Q: The target is the pilus assembly protein PilZ from Sphingomonadaceae: MGREALNQRDNRRAMRLDVRLAAGLREPGSSQRFDVDVIDLSVVGFRCETSFTLVTGSAVFVTIPGLGPLECTVAWRRGYIYGCEFDRPLHNAVFDHIAAQHRKL

The starting nanobody is: EVQLQASGGGLVQPGGSLRLSCAASGITVSTYGMSWYRQAPGKQREVVATINIAGSTTYQDSVEGRFTISRDMAKNTVYLQMNSLKPEDTAVYFCNAFLWGFDEYDYWGQGTQVTVSS

Backbone model:
Amino acid sequence: MGREALNQRDNRRAMRLDVRLAAGLREPGSSQRFDVDVIDLSVVGFRCETSFTLVTGSAVFVTIPGLGPLECTVAWRRGYIYGCEFDRPLHNAVFDHIAAQHRKL
Amino acid sequence: EVQLQASGGGLVQPGGSLRLSCAASGITVSTYGMSWYRQAPGKQREVVATINIAGSTTYQDSVEGRFTISRDMAKNTVYLQMNSLKPEDTAVYFCNAFLWGFDEYDYWGQGTQVTVSS
Repeated sequence: MGREALNQRDNRRAMRLDVRLAAGLREPGSSQRFDVDVIDLSVVGFRCETSFTLVTGSAVFVTIPGLGPLECTVAWRRGYIYGCEFDRPLHNAVFDHIAAQHRKL
Repeated sequence: EVQLQASGGGLVQPGGSLRLSCAASGITVSTYGMSWYRQAPGKQREVVATINIAGSTTYQDSVEGRFTISRDMAKNTVYLQMNSLKPEDTAVYFCNAFLWGFDEYDYWGQGTQVTVSS
């Protein structure tokens, strides 16, 4: 079986927005923030760069400017780049708001 | 080598139930997003249900409330419980493992046929 055409509800194929956003990650119940640079974003997740060590599988909150804290899980790591999943996909209106505010590169 | 072994398909009457199983080897199901897709004759393959790494689930509108995706970490297996089956659920069902944003971890199982007929 191959990677045949997927329908529009396949969140893995959701539109990715290239960005450079300063954001903070924070463990639940902690006031300590880890500074990260978000380098792309979709309704299901984001990639970020940081020199801080994040533990794959751990739960964190991401704070993106203009939004409240969003629950996510650190999914994978490659060097200084991490992939994180939102625990619940962003509503399309939230994603569209971010795209309108941050795609001005 | 990563293998996903889907099973549990069969012939059922409308209103019946089936549970599909996807036994994984070579990966741990809790560290991947896991999905069930289906493909009916003459139609494009479509995602039916997904459980992400955090355990959050999403469903296609036509199956929400009737289908439940779950995983059993001890058996390294993902399930699709299908209740209140309808003729339009007839399809080959496939399981898939993926990591968002990282295409090299996109694995597919062989399909299992589900047929809902009176």

A: Every structure and binding outcome here comes from computation, not from experimental measurement.

Q: Numbering sequentially along each chain, what does the nanobody substitution S56H do?

A: It is predicted to improve binding. In CDR2, serine hydrogen-bonds to the backbone of target D87, whereas histidine rests against target R88. The ring's broader surface may be worth more than the lost bond. H56 enters the working design.

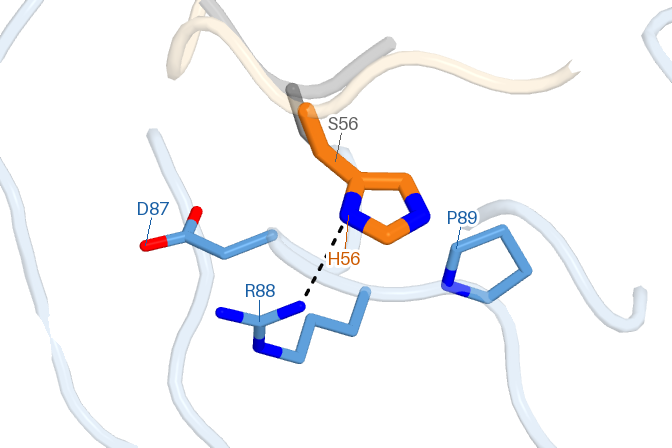
S56H beside target D87, R88 and P89, with the old side chain gray, the new one orange and target residues blue. Each close-up shows one of several predicted models, with close polar atoms joined by dashes; the description keeps to bonds found in a majority of the models.

Q: What about N52D, H56W and L99K together?

A: The modelled interaction gets much weaker. Binder N52 lay against target E85 and bonded to the D87 backbone, H56 met target R88, and L99 in CDR3 touched target W76. The variant cannot be placed reliably, so its contacts are unknown and blame cannot be divided.

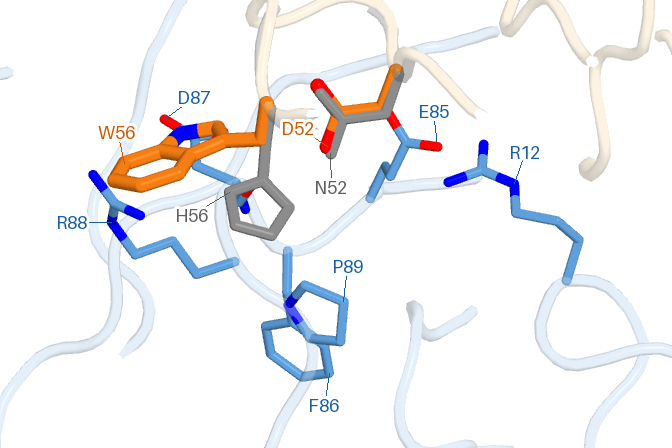
H56W and N52D, laid onto the earlier pose, near target E85, D87 and R88.

Q: How do I53L and F102S fare?

A: They are expected to enhance affinity. Leucine in CDR2 keeps isoleucine's contacts with target T73 and A75 and its backbone bond to E85, while adding packing against E85. Serine in CDR3 still touches target W76 but leaves R78, which now pairs with binder E104. Binder Y105 and W108 gain contacts as W100 and D103 lose some. Both substitutions are kept, with neither individually credited.

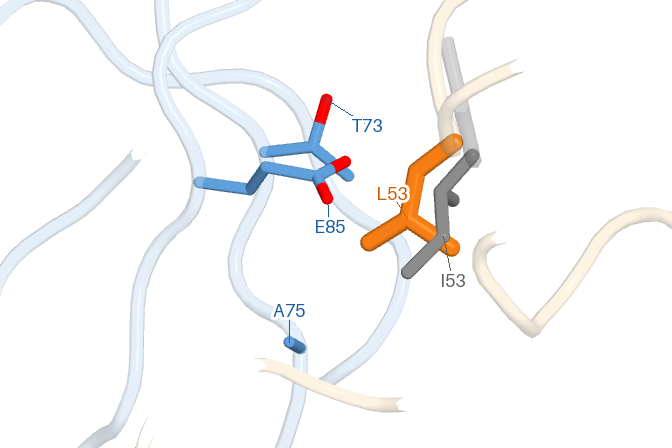
I53L with target T73, A75 and E85.

Q: And F98Y with G101S, both in CDR3?

A: This pair is predicted to be very harmful. Tyrosine retains the contact with target R12, and serine hydrogen-bonds to target R16 and R47, which glycine only grazed. However, the nanobody shifts, breaking links from its Y37 and D61 to target D10 and R9. New bonds may not repay a displaced interface.

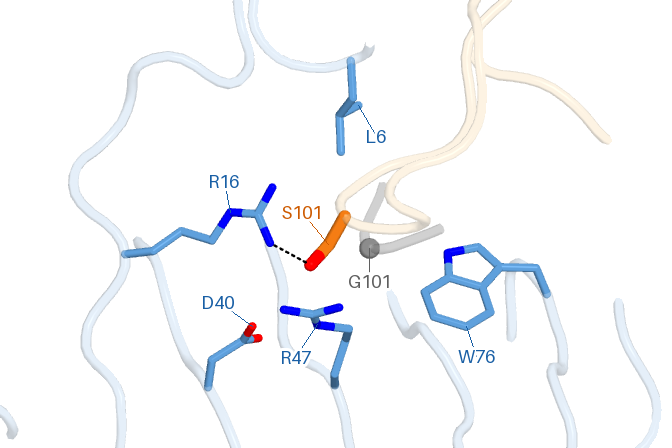
G101S near target R16, R47 and W76.

Q: What happens with Y32N, F98Y and S102D?

A: The modelled interaction gets stronger, and all three join the working design. Y98 adds a hydrogen bond to target N11 while still touching R12. D102 stays against target W76 and replaces binder E104 as the salt-bridge partner of R78, and binder D103 regains target R16. Position 32 in CDR1 has no lasting contact either way. Since F98Y appears here too, G101S looks the likelier cause of the previous loss.

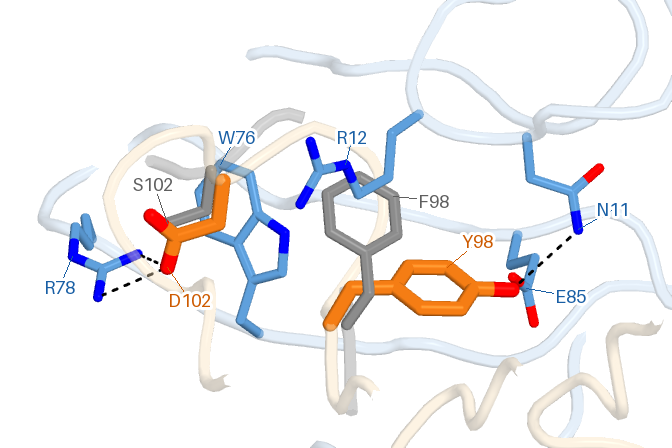
F98Y and S102D with target N11, R12, W76 and R78.

Q: What does L53Q do alone?

A: It is predicted to impair binding severely. Glutamine still reaches target T73 and A75 but loses both the packing and the backbone bond with E85. Binder W100 also loses its bond to target S42. The site seems to prefer a nonpolar side chain, and L53 stays.

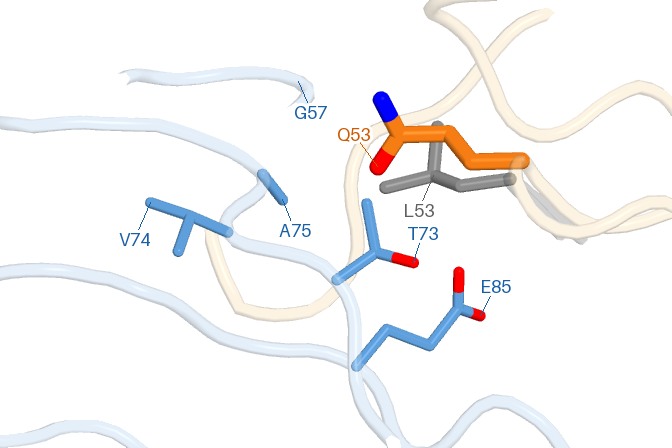
L53Q with target T73, A75 and E85.

Q: And N52D by itself?

A: Affinity is expected to fall sharply, with no dependable pose. Asparagine lay against target E85 and hydrogen-bonded to the backbone of F86 and D87. Aspartate lacks the amide's hydrogen donor and brings negative charge near two acidic residues. This substitution could alone account for the loss in round two.

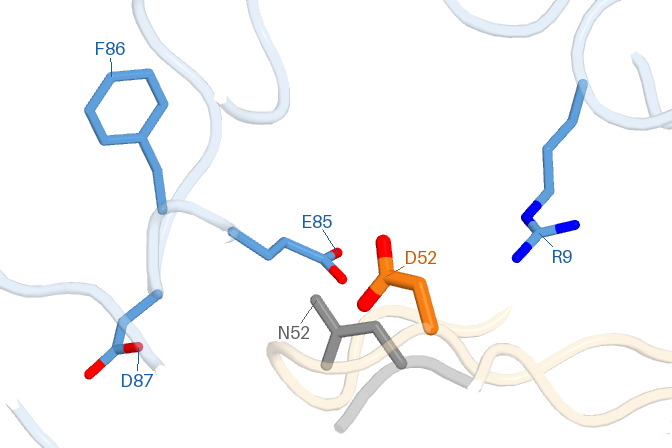
N52D near target E85, F86 and D87.

Q: What follows from reverting with Y98F?

A: It is predicted to be harmful. Phenylalanine still meets target R12 but loses N11, and a new bond from binder N96 to R12 does not compensate. Because only the hydroxyl is removed, this round supports a contribution from that group. Y98 remains.

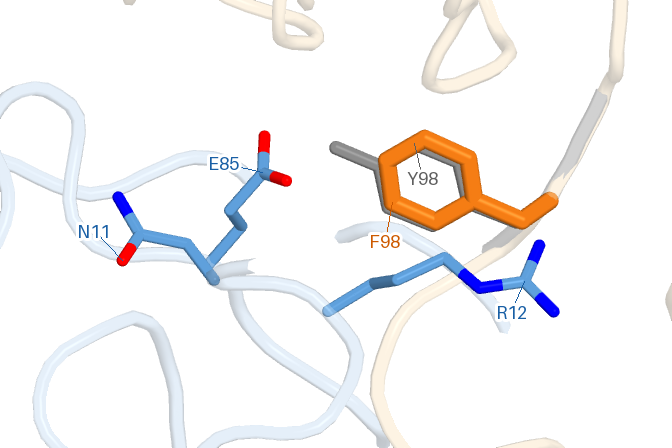
Y98F with target N11 and R12.

Q: How about W100F in CDR3?

A: It is predicted to be harmless, though no better, so the working design keeps tryptophan. Phenylalanine preserves packing with target R16, S42, V44, G45 and F46, plus the backbone bond to W76. The S42 hydrogen bond and R47 contact disappear, suggesting that filling this site with a ring matters more.

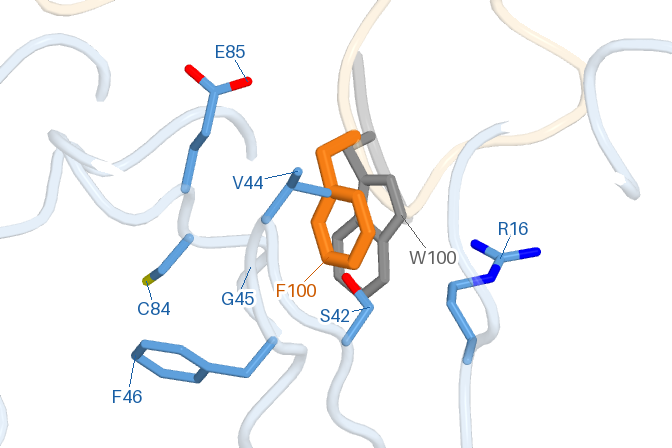
W100F among target R16, S42, V44, G45 and F46.

Q: What comes of H56V, Y98S and D103Q?

A: Together they are expected to reduce affinity greatly. Valine touches target D87 and R88, where histidine covered R88 and P89. Serine bonds to target R12 but abandons N11, and neutral glutamine gives up the salt bridge to target R16. Any of these losses could contribute.

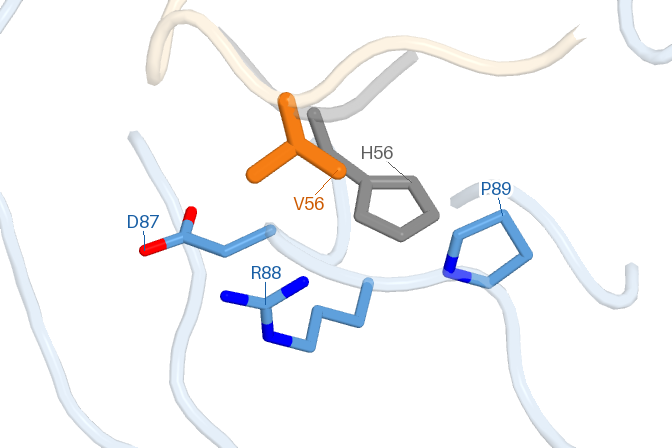
H56V with target D87, R88 and P89.

Q: And N52K with G101W?

A: The modelled interaction weakens drastically, and no trustworthy placement emerges. Lysine might seem suited to target E85, but it replaces the short amide that bonded to the target backbone. Tryptophan may also crowd target R16, R47 and W76, which lay close to the glycine.

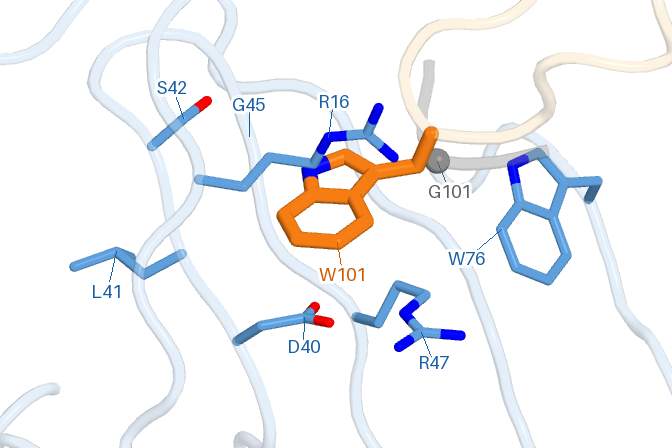
G101W near target R16, R47 and W76.

Q: What is the effect of A54K and N96D?

A: Binding is predicted to suffer badly. In CDR2, lysine touches target D87 as alanine did, without forming a salt bridge. In CDR3, aspartate loses asparagine's faint contact with target R12. The nanobody moves, and its framework Y37 and V47 leave target D10. These contacts do not reveal which substitution drives the shift.

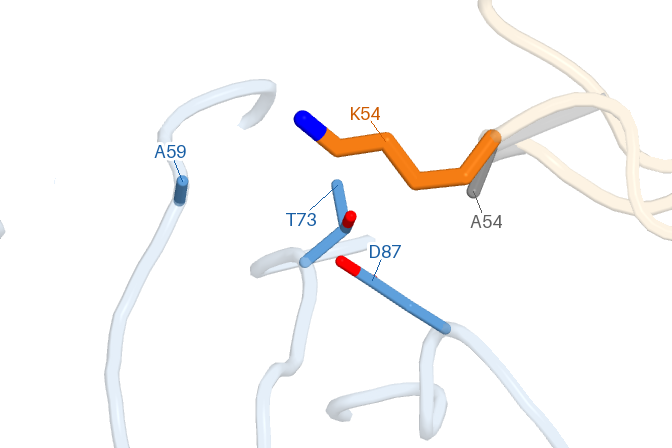
A54K near target T73 and D87.

Q: How do N52S and L53S turn out?

A: They are predicted to impair binding heavily, leaving the pose uncertain. Serine is probably too short to reproduce asparagine's bonds to target F86 and D87, and too small and polar to replace leucine against T73, A75 and E85.

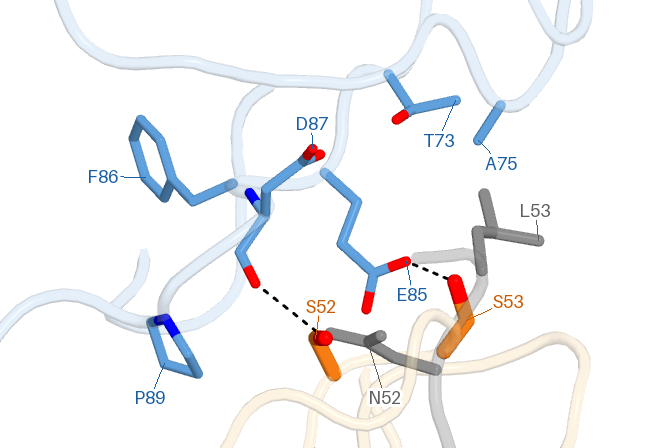
N52S and L53S near target T73, A75, E85, F86 and D87.

Q: What about T50G, Y98N and D103G?

A: A large drop in affinity is expected, and the model settles on no reliable arrangement. T50 in CDR2 only brushed target R9 and N11. The other substitutions remove the ring against target N11 and R12 and the charge paired with R16. Two added glycines may also loosen the binder.

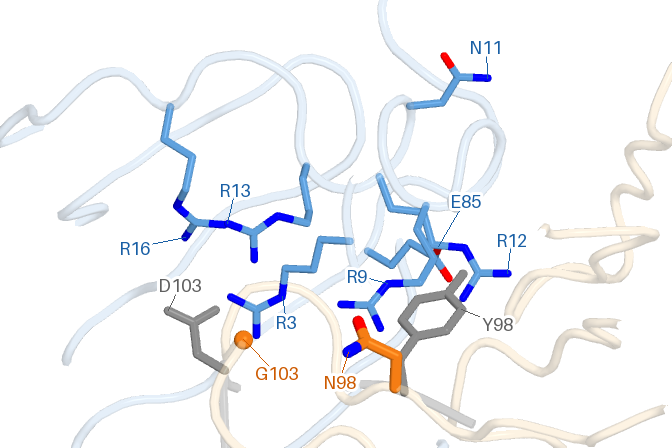
Y98N and D103G near target N11, R12 and R16.

Q: And T50Y with Y98E?

A: The modelled interaction becomes far weaker. Y50 gains a hydrogen bond to target E85, and E98 trades the N11 contact for a salt bridge with target R12. But the pose shifts, binder D106 loses its own bridge to R12, and binder Y37 no longer packs against target D10. The new charge pair seems merely to replace an existing one.

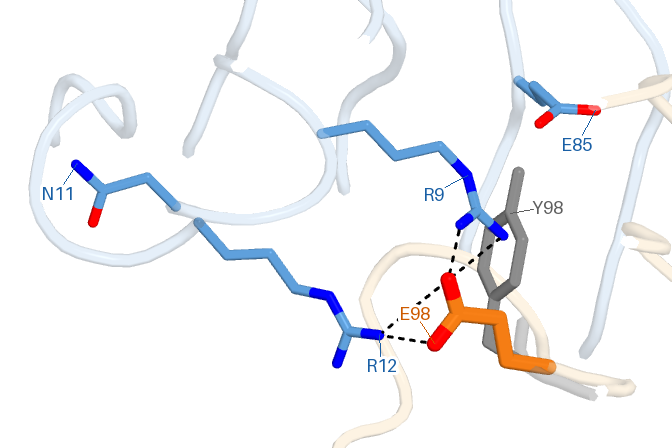
Y98E with target N11 and R12.

Q: What do N52Y, Y98W and L99A do?

A: The combination is predicted to be very harmful. Y52 reaches target N11, V44, E85 and P89 but forfeits the bonds to the F86 and D87 backbone. W98 touches target R12 and V44 without bonding to N11, and A99 scarcely reaches target W76. Added bulk apparently cannot replace those specific interactions.

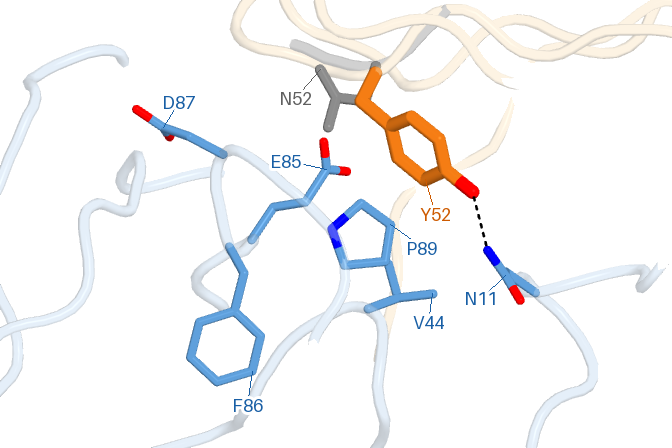
N52Y with target N11, V44, E85 and P89.

Q: How does the design respond to A54W, Y59S and Y98F?

A: Predicted binding worsens greatly, with no credible pose. Tryptophan may not fit where alanine met target D87. Y59 in CDR2 bonded to target R9 through its backbone, so that contact does not explain a side-chain effect. Y98F already carries a predicted cost alone.

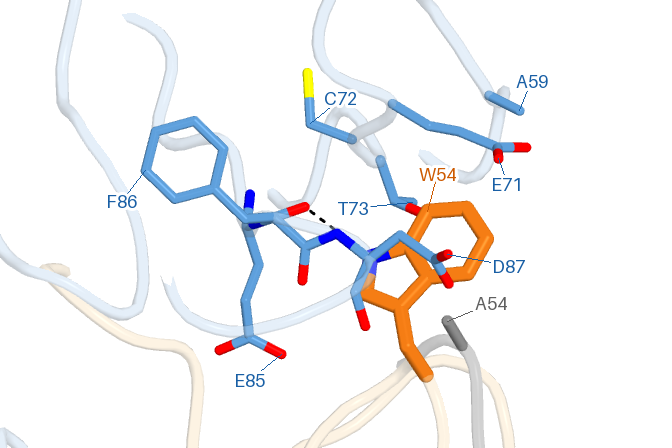
A54W near target T73, E85 and D87.

Q: What about L53N and N96D?

A: These are expected to reduce affinity steeply, and the complex cannot be modelled with confidence. Asparagine puts a polar group where leucine met target T73, A75 and E85, echoing L53Q. N96 hardly touched target R12, and the share due to N96D remains unresolved.

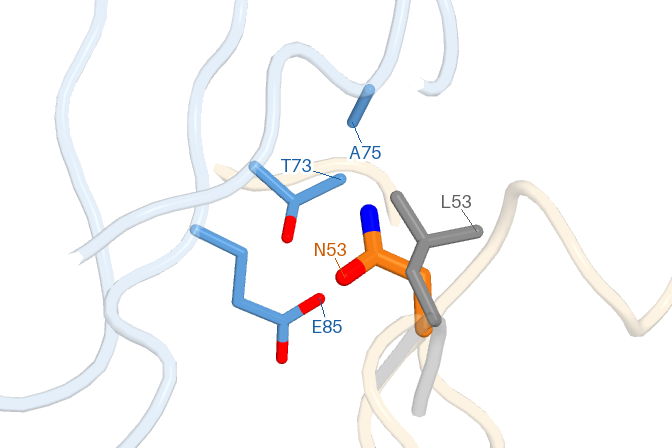
L53N near target T73, A75 and E85.

Q: And H56A, L99Y and G101M?

A: The modelled interaction is much weaker, and its geometry is unclear. Alanine removes the ring beside target R88 and P89, while tyrosine and methionine add bulk near target W76. Crowding is plausible, though no substitution is isolated.

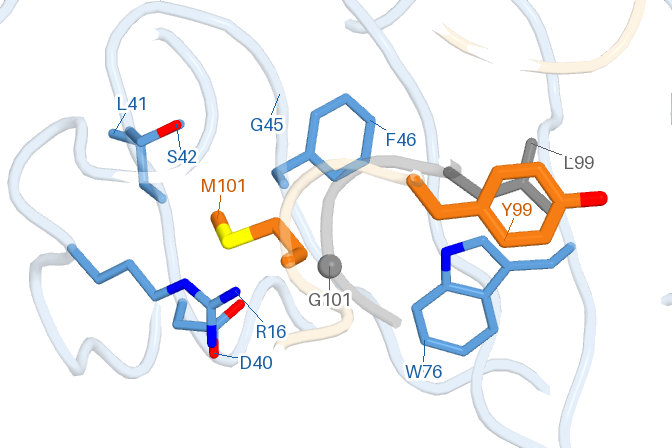
G101M and L99Y near target R16 and W76.

Q: Which design comes out best overall?

A: The working design from round five, carrying Y32N, I53L, S56H, F98Y and F102D relative to the start. It is predicted to bind far better than the starting nanobody, with moderate confidence in the interface. Its sequence is: EVQLQASGGGLVQPGGSLRLSCAASGITVSTNGMSWYRQAPGKQREVVATINLAGHTTYQDSVEGRFTISRDMAKNTVYLQMNSLKPEDTAVYFCNAYLWGDDEYDYWGQGTQVTVSS

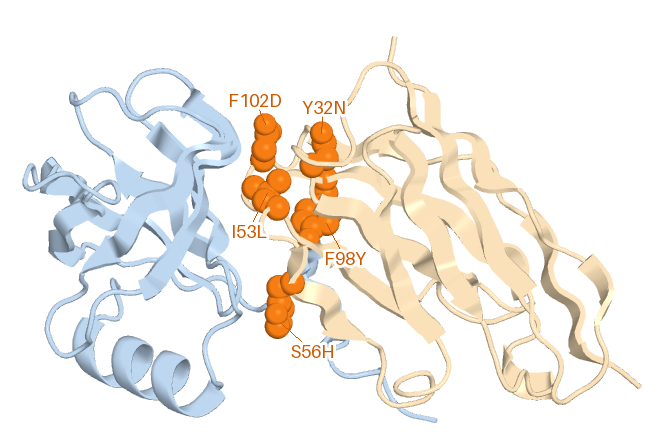
The final complex, with the target pale blue, the binder pale orange and side chains that differ from the start as orange spheres.

Q: What does this target want from a binder?

A: In CDR2, the predictions favor asparagine at 52 to bond with the backbone of target F86 and D87, leucine at 53 against T73, A75 and E85, and histidine at 56 beside R88 and P89.

In CDR3, they favor tyrosine at 98 for target N11 and R12, and tryptophan or phenylalanine at 100 for the site around V44. Binder L99 covers target W76, while aspartates at 102, 103 and 106 pair with target R78, R16 and R12. Framework Y37, V47 and D61 hold target D10 and R9.

They disfavor aspartate at 52, polar residues at 53 and losing the hydroxyl at 98. Enlarging A54 or G101 also looks risky, though that evidence comes only from combined substitutions. New bonds that come with a displaced framework are best avoided.